# Nanobody substitutions at a helical site on ribosomal protein S24e

The target was 30S ribosomal protein S24e, a component of the small ribosomal subunit. The site was a largely helical surface, and the binder was a 121-residue nanobody (VHH).

Target sequence: MDETILTLHPQGKKGVRIDRSKYDAMKNTLLQTLATRPLTHDELTNAVVKALKGKFQGSIRWYMEATKLDLEARKVIERVPGEAHDVYRVKKG

Starting nanobody: QVQLVESGGGLVQAGGSLRLSCTASGYPFSKLFLAWYRQAPGKERELVAAIFTFGGTIYADSVKGRFTISRDNTKNTVSLQMDSLKPEDTAVYYCNANRFSGDSYELESFWGQGTQVTVSS

Here is the predicted structure of the unmutated complex.
């Protein structure tokens, strides 16, 4: 099992190498949070921070941004079309 | 597949407390993330609280400080402790269980039949 993952970026920019267990924890948190409803970036950030406070080693916001960009690049989550601001949702199949 | 049975609803005076409970079967409980939703007459169903597989929680602003969601993976239960109840908390409360299935991360949601909570003034 790989101990790290190199994240993707939706615009093809250079990703970051992060610990696999932190990526998995953040991915599960992001997906479970967005499953409740589509959220703006600020709403998502606040929810993830509250959900992981005291349970995540490292910068929650930094790992959230890295993982969120990776999930966008992989088409697992998306920005809601037609919204003027950054509203995110789990991509519908 | 996943079956959810709620209990603990009823009538209570404003300022009182109730504890809702929901038992899940048909899937490994530790792999489910769980929530309570509520729906008042004429209103859309709204999230009250969620508890994730890691134990992290989120709450609607209207219930923060008054409600507490918890899970017991040994009893396959999720609970909602509701304190300092107000008439506006009156609603049908639904237990909700969710999983992401397969490598595609498709969301699958399961719902209980609901339990009535009525808070009298």
């Amino acid at each position: 099992m790989d101990e790290t993952i190199l994240t993707l970026h939706p615009q093809g920019k250079k990703g970051v190498r992060i610990d696999r267990s932190k990526y998995d924890a953040m991915k599960n948190t992001l997906l479970q949070t967005l499953a409740t409803r589509p959220l703006t970036h600020d709403e998502l950030t606040n929810a993830v921070v509250k959900a992981l406070k005291g349970k995540f080693q490292g910068s929650i916001r930094w790992y959230m941004e890295a993982t969120k960009l990776d999930l966008e690049a992989r088409k697992v989550i998306e920005r809601v079309p037609g919204e003027a601001h950054d509203v995110y949702r789990v991509k519908k199949g | 597949q996943v079956q959810l049975v709620e209990s603990g609803g009823g009538l209570v005076q404003a300022g009182g407390s109730l504890r809702l409970s929901c038992t899940a079967s048909g899937y490994p409980f530790s792999k489910l993330f769980l929530a309570w939703y509520r729906q008042a007459p004429g209103k859309e169903r709204e999230l009250v609280a969620a508890i994730f597989t890691f134990g992290g929680t989120i709450y609607a602003d209207s219930v923060k400080g008054r409600f507490t969601i918890s899970r017991d993976n040994t009893k396959n239960t999720v609970s909602l402790q509701m304190d300092s109840l107000k008439p506006e908390d009156t609603a049908v409360y639904y237990c909700n269980a969710n999983r992401f299935s397969g490598d595609s991360y498709e969301l699958e949601s399961f719902w209980g039949q609901g339990t009535q909570v009525t808070v009298s003034s």

Residues were numbered sequentially along each chain, not by an antibody scheme. All structures and binding effects were computed, not measured.

The site centred on target residues Lys27 to Thr36, with Ala51 and Val76 nearby. All three binder loops, CDR1, CDR2 and CDR3, touched it. Each variant was built on and compared with the incumbent, the best design up to that point.

## CDR1 and CDR2 around target Gln32

The binder with Phe33Gln was predicted to match the incumbent. In CDR1, Phe33 had packed against target Gln32 and Ala35, whereas glutamine lay against Asn28 and Gln32. Binder Phe100 and Tyr105 gained contacts with target Asn28 and Tyr23, respectively, which may have offset the loss of the ring. The starting design remained the incumbent.

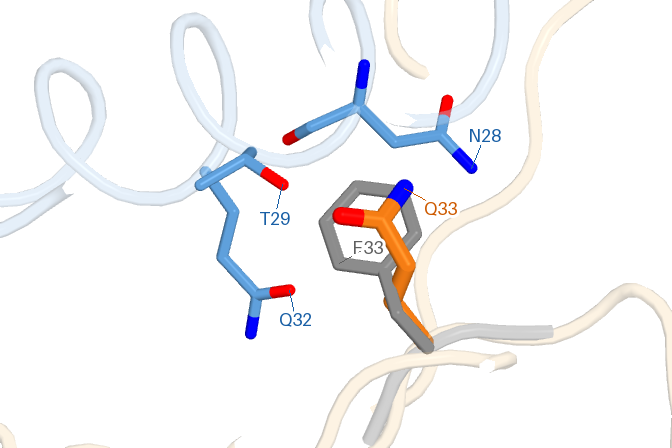
Phe33Gln near target Asn28, Thr29 and Gln32, with the old binder laid onto the new pose, the old side chain gray, the new one orange and target residues blue. Throughout, dashed lines are the polar contacts of just the one model drawn; the text follows the consensus of the predictions, so the two can differ.

The Phe52Tyr/Phe100Leu variant greatly improved predicted binding. In CDR2, Tyr52 kept the ring's packing on target Gln32 and Ala51 and formed a hydrogen bond to Thr33, which phenylalanine could only rest against. In CDR3, Leu100 kept target Leu31 and added Asn28. The pose shifted, bringing binder Phe33 onto target Thr36, Phe54 onto Lys55, and Tyr105 into a hydrogen bond with Tyr23. This variant alone could not apportion the gain, and both substitutions were carried forward.

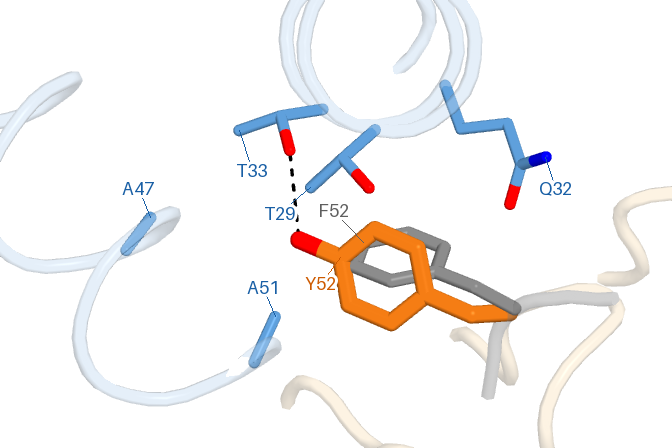
Phe52Tyr with target Thr29, Gln32, Thr33, Ala47 and Ala51.

The model indicated that Phe33Trp/Gly56Tyr severely weakened the interface. Phe33 had covered target Gln32, Ala35 and Thr36, while Gly56 in CDR2 had made no consistent contact. The variant could not be placed reliably. Both substitutions added bulk, so crowding was plausible at either position.

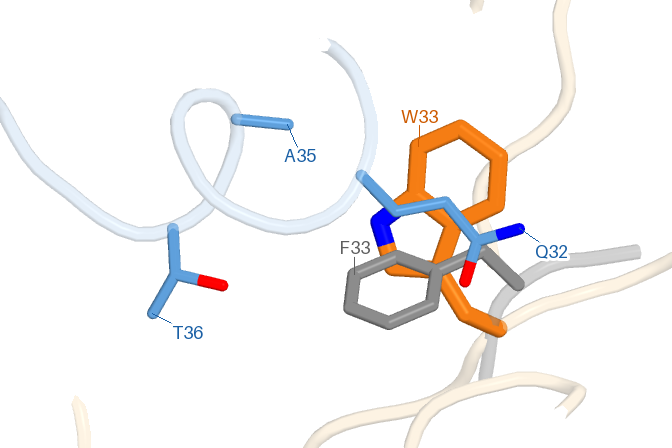
Phe33Trp with target Gln32, Ala35 and Thr36.

The predicted effect of Phe33Val was much weaker binding. No dependable pose emerged. Valine is hydrophobic but short, and probably could not span the stretch from target Gln32 to Thr36. Since the longer glutamine had been tolerated in the starting design, reach may have mattered more than hydrophobicity.

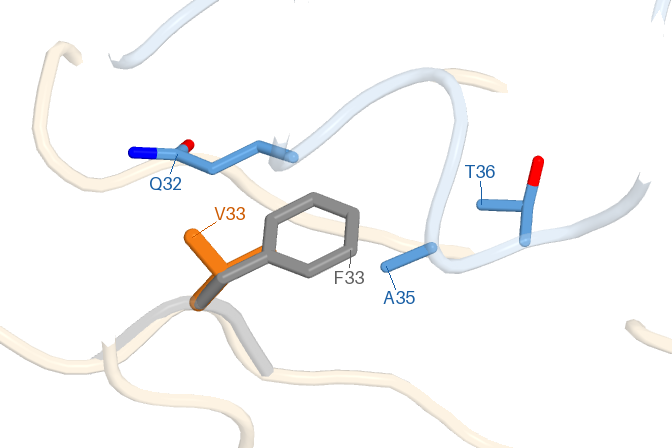
Phe33Val laid onto the earlier design's pose, with target Gln32, Ala35 and Thr36.

## CDR3 around target Lys27 and Leu31

The binder with Tyr105Leu was predicted to underperform the incumbent by a wide margin. In CDR3, Tyr105 had hydrogen-bonded to target Tyr23 and Arg74 and packed on Lys27, Leu71, Arg74 and Val76. Leucine kept only the packing on Lys27 and Val76. The pose moved, separating binder Phe54 from target Leu52 and binder Leu107 from target Leu31. This partly polar patch appeared to suit a ring bearing a polar group better than an aliphatic side chain.

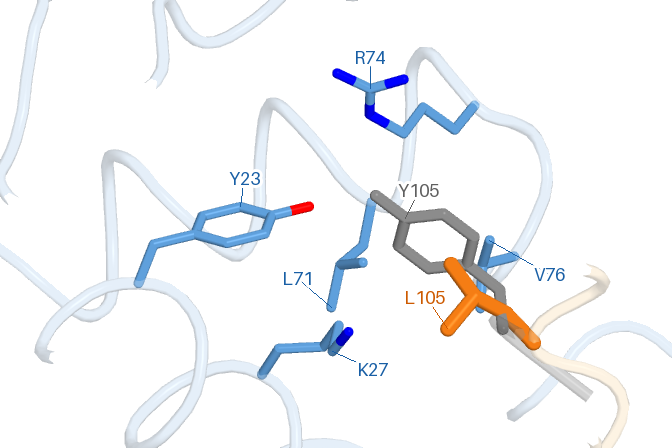
Tyr105Leu with target Tyr23, Lys27, Leu71, Arg74 and Val76.

Leu100Phe improved predicted binding relative to the incumbent. Leucine had touched target Asn28 and Leu31, whereas the restored ring covered Leu31, Gln32, Ala35 and Val90, a largely nonpolar patch that probably rewarded its broader surface. Binder Tyr105 exchanged its hydrogen bond to target Tyr23 for one to Lys27 and gained Leu31. Binder Leu107 reached target Ala35, while Phe54 left Leu52 and Lys55. The variant became the incumbent, and the reversion pointed to Phe52Tyr as the source of the earlier gain.

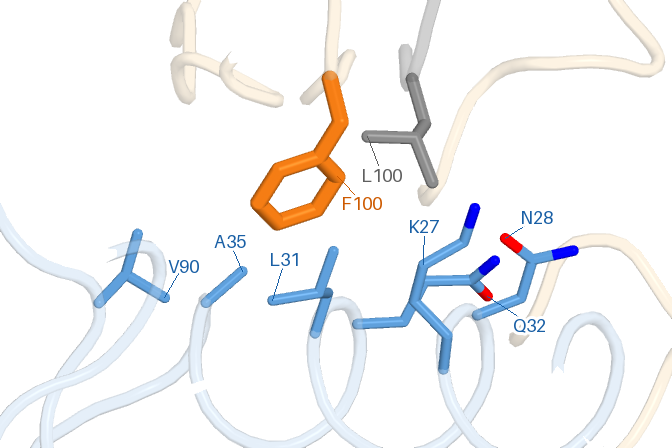
Leu100Phe with target Lys27, Asn28, Leu31, Gln32, Ala35 and Val90.

According to the model, Phe54Leu/Tyr105Met weakened the interface. In CDR2, Phe54 had packed on target Ala51, but leucine only grazed Thr29, Leu52 and Lys55. Met105 kept target Leu31 while losing Val76 and both the packing and the hydrogen bond at Lys27. Either loss of an aromatic ring could have been responsible.

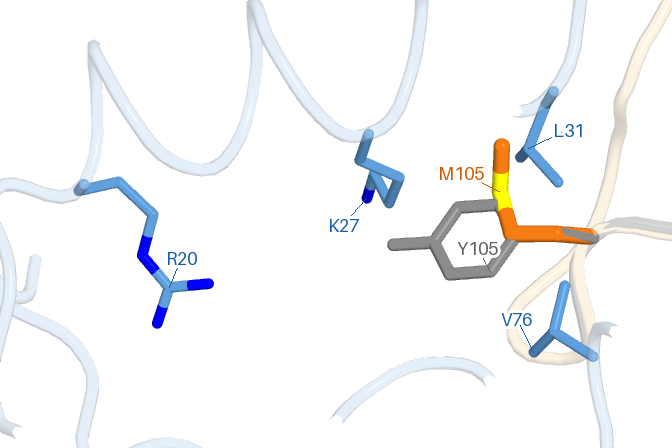
Tyr105Met with target Arg20, Lys27, Leu31 and Val76.

## CDR2 and the adjoining loops

The expected effect of Tyr52Asn/Asn98Leu was far weaker binding. Tyr52 had packed on target Thr29, Gln32, Thr33 and Ala51 while hydrogen-bonding to Thr33, and Asn98 in CDR3 had touched Ala35. The variant had no trustworthy pose. Asparagine can form hydrogen bonds but probably lacked tyrosine's reach and surface, although Leu98 may also have contributed.

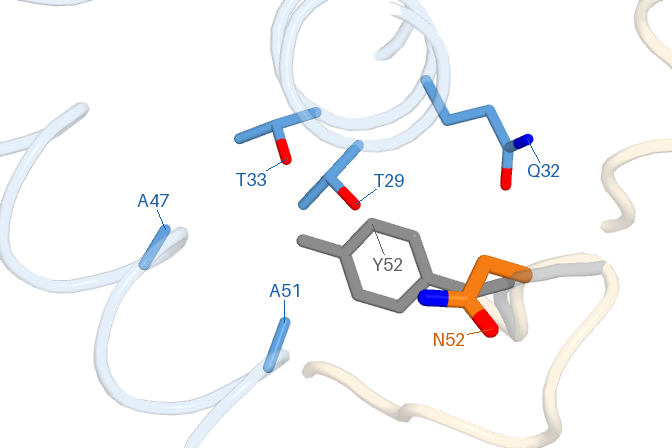
Tyr52Asn laid onto the earlier design's pose, with target Thr29, Gln32, Thr33, Ala47 and Ala51.

The binder with Thr53Ser/Tyr105Phe fell far below the incumbent in predicted binding. In CDR2, Ser53 preserved both hydrogen bonds to target Gln32, one involving backbone, but lost threonine's packing there. Phe105 still lay on target Lys27, Leu31 and Val76, without the hydrogen bond to Lys27. Binder Phe100 also lost target Ala35. Removing just a methyl and a hydroxyl thus appeared costly, though their shares could not be separated.

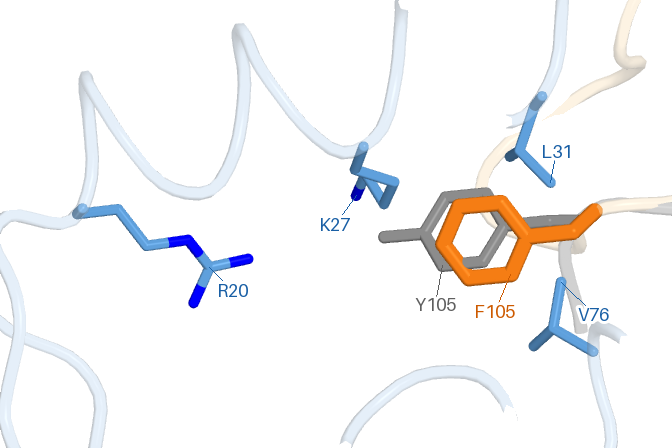
Tyr105Phe with target Arg20, Lys27, Leu31 and Val76.

The Tyr52Val variant sharply reduced predicted binding. Its position on the target was left uncertain. Valine offered neither a ring to bridge target Thr29, Gln32 and Ala51 nor a hydroxyl for Thr33. As a single substitution, it supported the inference that position 52 depended on a large side chain.

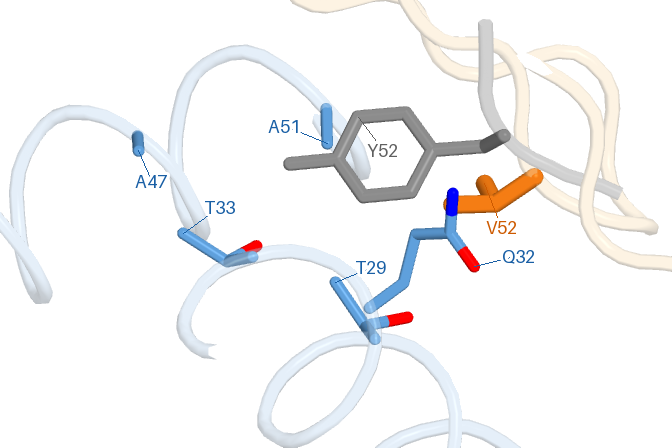
Tyr52Val with target Thr29, Gln32, Thr33, Ala47 and Ala51.

In the model, Phe33Tyr/Asn98Leu greatly weakened the interface. Tyr33 retained target Gln32 but lost Ala35 and Thr36, while Leu98 touched Ala35 as asparagine had. Binder Thr53 lost a hydrogen bond and its packing at target Gln32, and Phe100 left Ala35. New contacts from binder Phe54 to target Leu52 and Lys55, and a hydrogen bond from binder Tyr105 to target Tyr23, did not compensate. The added hydroxyl may have displaced the ring, but Leu98 could not be excluded as the cause.

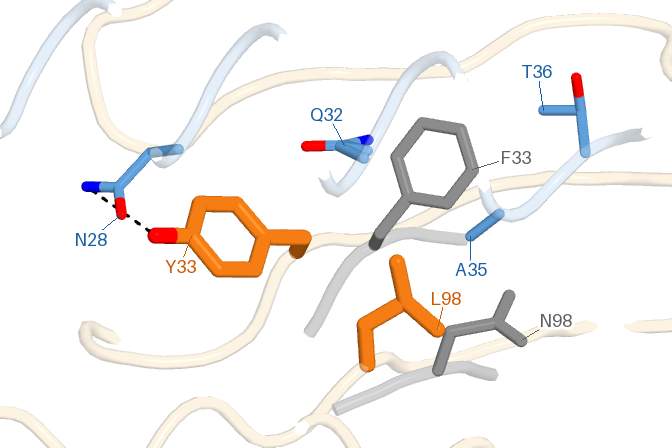
Phe33Tyr/Asn98Leu with target Asn28, Gln32, Ala35 and Thr36.

With Phe54Trp/Ser104Gly, binding was expected to become much weaker. Trp54 packed on target Thr29 and Lys55 instead of Ala51. In CDR3, Ser104 had brushed target Val76, and glycine just skimmed Lys27 and Leu31. Binder Phe100 lost target Ala35 and Val90, while Tyr105 gained Arg74 but lost its hydrogen bond to Lys27. Either the larger ring or a more flexible loop might have unseated CDR3.

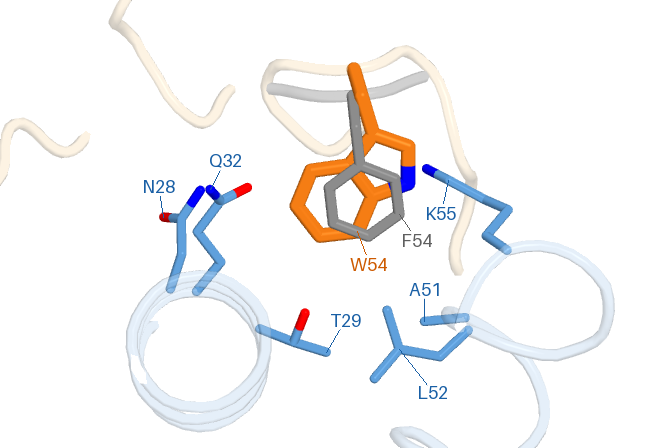
Phe54Trp with target Asn28, Thr29, Gln32, Ala51, Leu52 and Lys55.

## CDR1 and CDR3 around target Ala35 and Val76

The binder with Phe33Thr/Leu107Arg was predicted to bind far less well than the incumbent. Both original side chains had packed on target Ala35, and the variant yielded no reliable pose. Threonine shares valine's short, branched shape, while arginine brought a charge to a nonpolar contact. Either could have disrupted the fit.

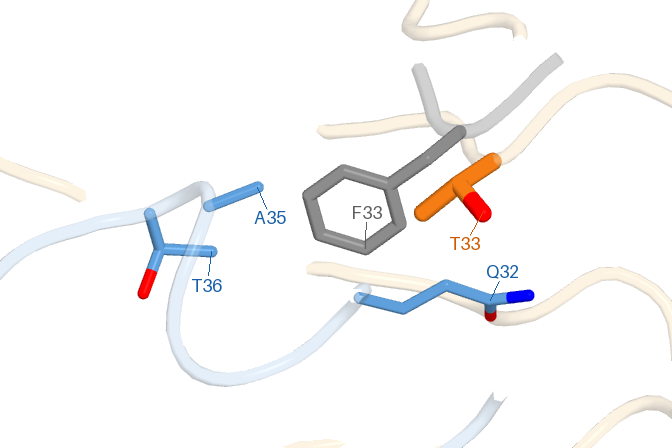
Phe33Thr with target Gln32, Ala35 and Thr36.

The Tyr105Trp/Glu106Gln variant did essentially nothing to predicted binding. Trp105 packed only on target Lys27, giving up the hydrogen bond there along with Leu31 and Val76. Binder position 106 barely reached target Gly93 before or after, and Phe54 gained target Thr29. The contacts did not explain why predicted binding held, though tryptophan, like tyrosine, is a large aromatic with a polar group. The incumbent was retained.

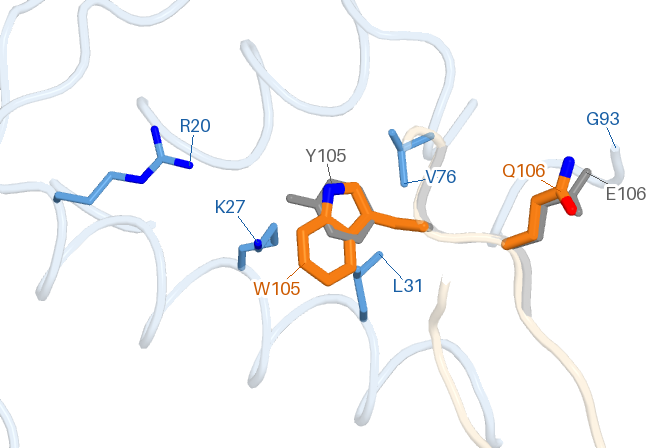
Tyr105Trp/Glu106Gln with target Arg20, Lys27, Leu31, Val76 and Gly93.

The model suggested that Tyr105Ser/Leu107Phe weakened the interface. Ser105 made no lasting contact, abandoning target Lys27, Leu31 and Val76, while Phe107 packed on Ala35 as leucine had. Binder Phe100 lost target Val90, and Phe54 gained Leu52 and Lys55. Serine was probably too short to replace tyrosine, but its effect was not isolated.

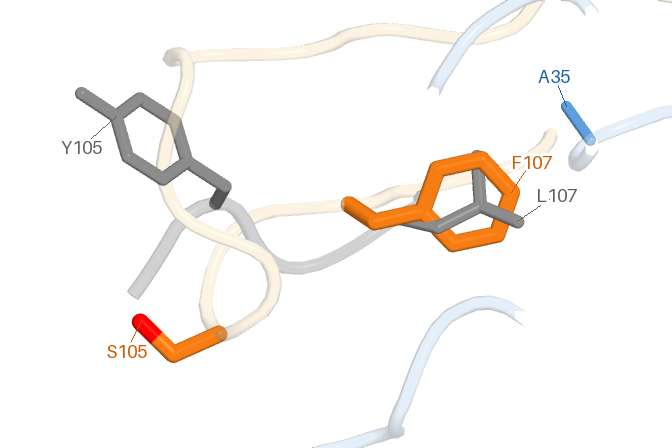
Tyr105Ser/Leu107Phe with target Ala35, the old binder laid onto the new pose.

The computed consequence of Phe33Ser was much weaker binding. The variant could not be positioned with confidence. Its small polar side chain presumably left bare the surface of target Gln32, Ala35 and Thr36 that the ring had covered.

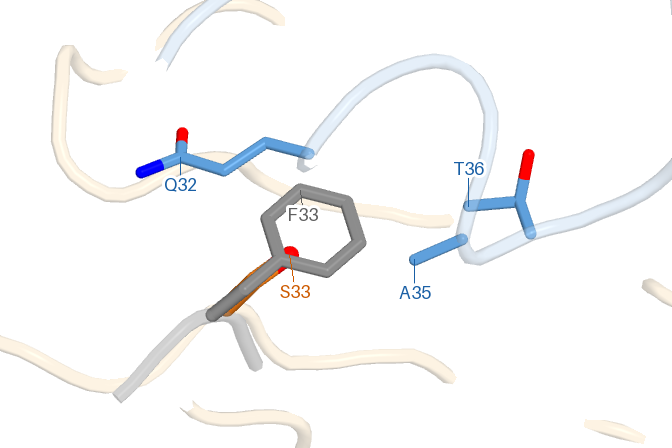
Phe33Ser with target Gln32, Ala35 and Thr36.

The binder with Phe33Gly was predicted to trail the incumbent by far. Again, no credible pose was obtained. Glycine removed the side chain that had met target Gln32, Ala35 and Thr36 and may also have loosened CDR1, consistent with a need for reach at this position.

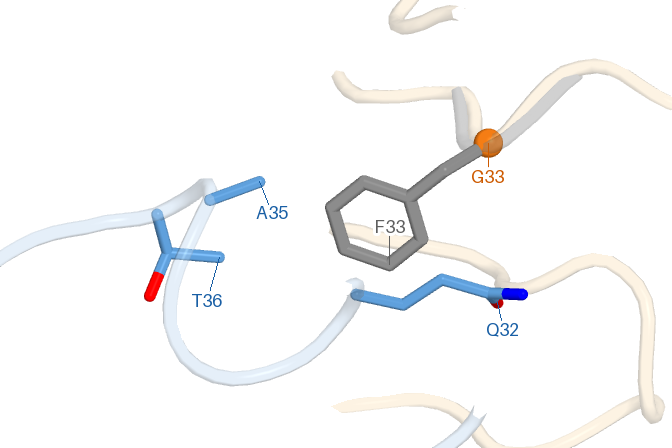
Phe33Gly laid onto the earlier design's pose, with target Gln32, Ala35 and Thr36.

## The resulting interface

The best design was the incumbent established by Leu100Phe. It differed from the start only by Phe52Tyr, had a confidently modelled interface, and was predicted to bind far better.

Final nanobody: QVQLVESGGGLVQAGGSLRLSCTASGYPFSKLFLAWYRQAPGKERELVAAIYTFGGTIYADSVKGRFTISRDNTKNTVSLQMDSLKPEDTAVYYCNANRFSGDSYELESFWGQGTQVTVSS

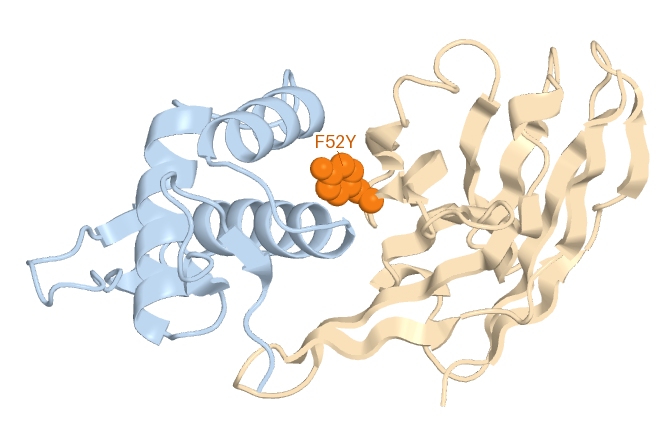
The whole final complex, with the target pale blue, the binder pale orange and the side chain that differs from the start as orange spheres.

The predictions favored a set of aromatic binder side chains around the target helix bearing Gln32. Position 52 did best as tyrosine, combining ring packing with a hydrogen bond to target Thr33. Position 33 favored phenylalanine across target Gln32, Ala35 and Thr36, with glutamine tolerated in the starting design. Position 100 favored phenylalanine over leucine on the patch around target Leu31 and Val90. Position 105 favored tyrosine against target Lys27, Leu31 and Val76, and tryptophan was comparable when paired with Glu106Gln.

Paired substitutions gave less direct support for keeping binder Thr53 on target Gln32, Phe54 on Ala51, and Asn98 and Leu107 on Ala35. In the framework, binder Tyr37 hydrogen-bonded to the backbone of target Thr36 and Leu47 packed on that residue, while binder Lys64 sat near the like charge of target Lys50. None of these three was varied.

The predictions argued most clearly against short side chains at binder positions 33 and 52 and against leucine at 105. Larger rings at 33 or 54 also fared poorly, though only alongside other substitutions. The modelled site favored rings that fitted its nonpolar patches, with a hydroxyl where a target hydrogen-bonding partner lay within reach.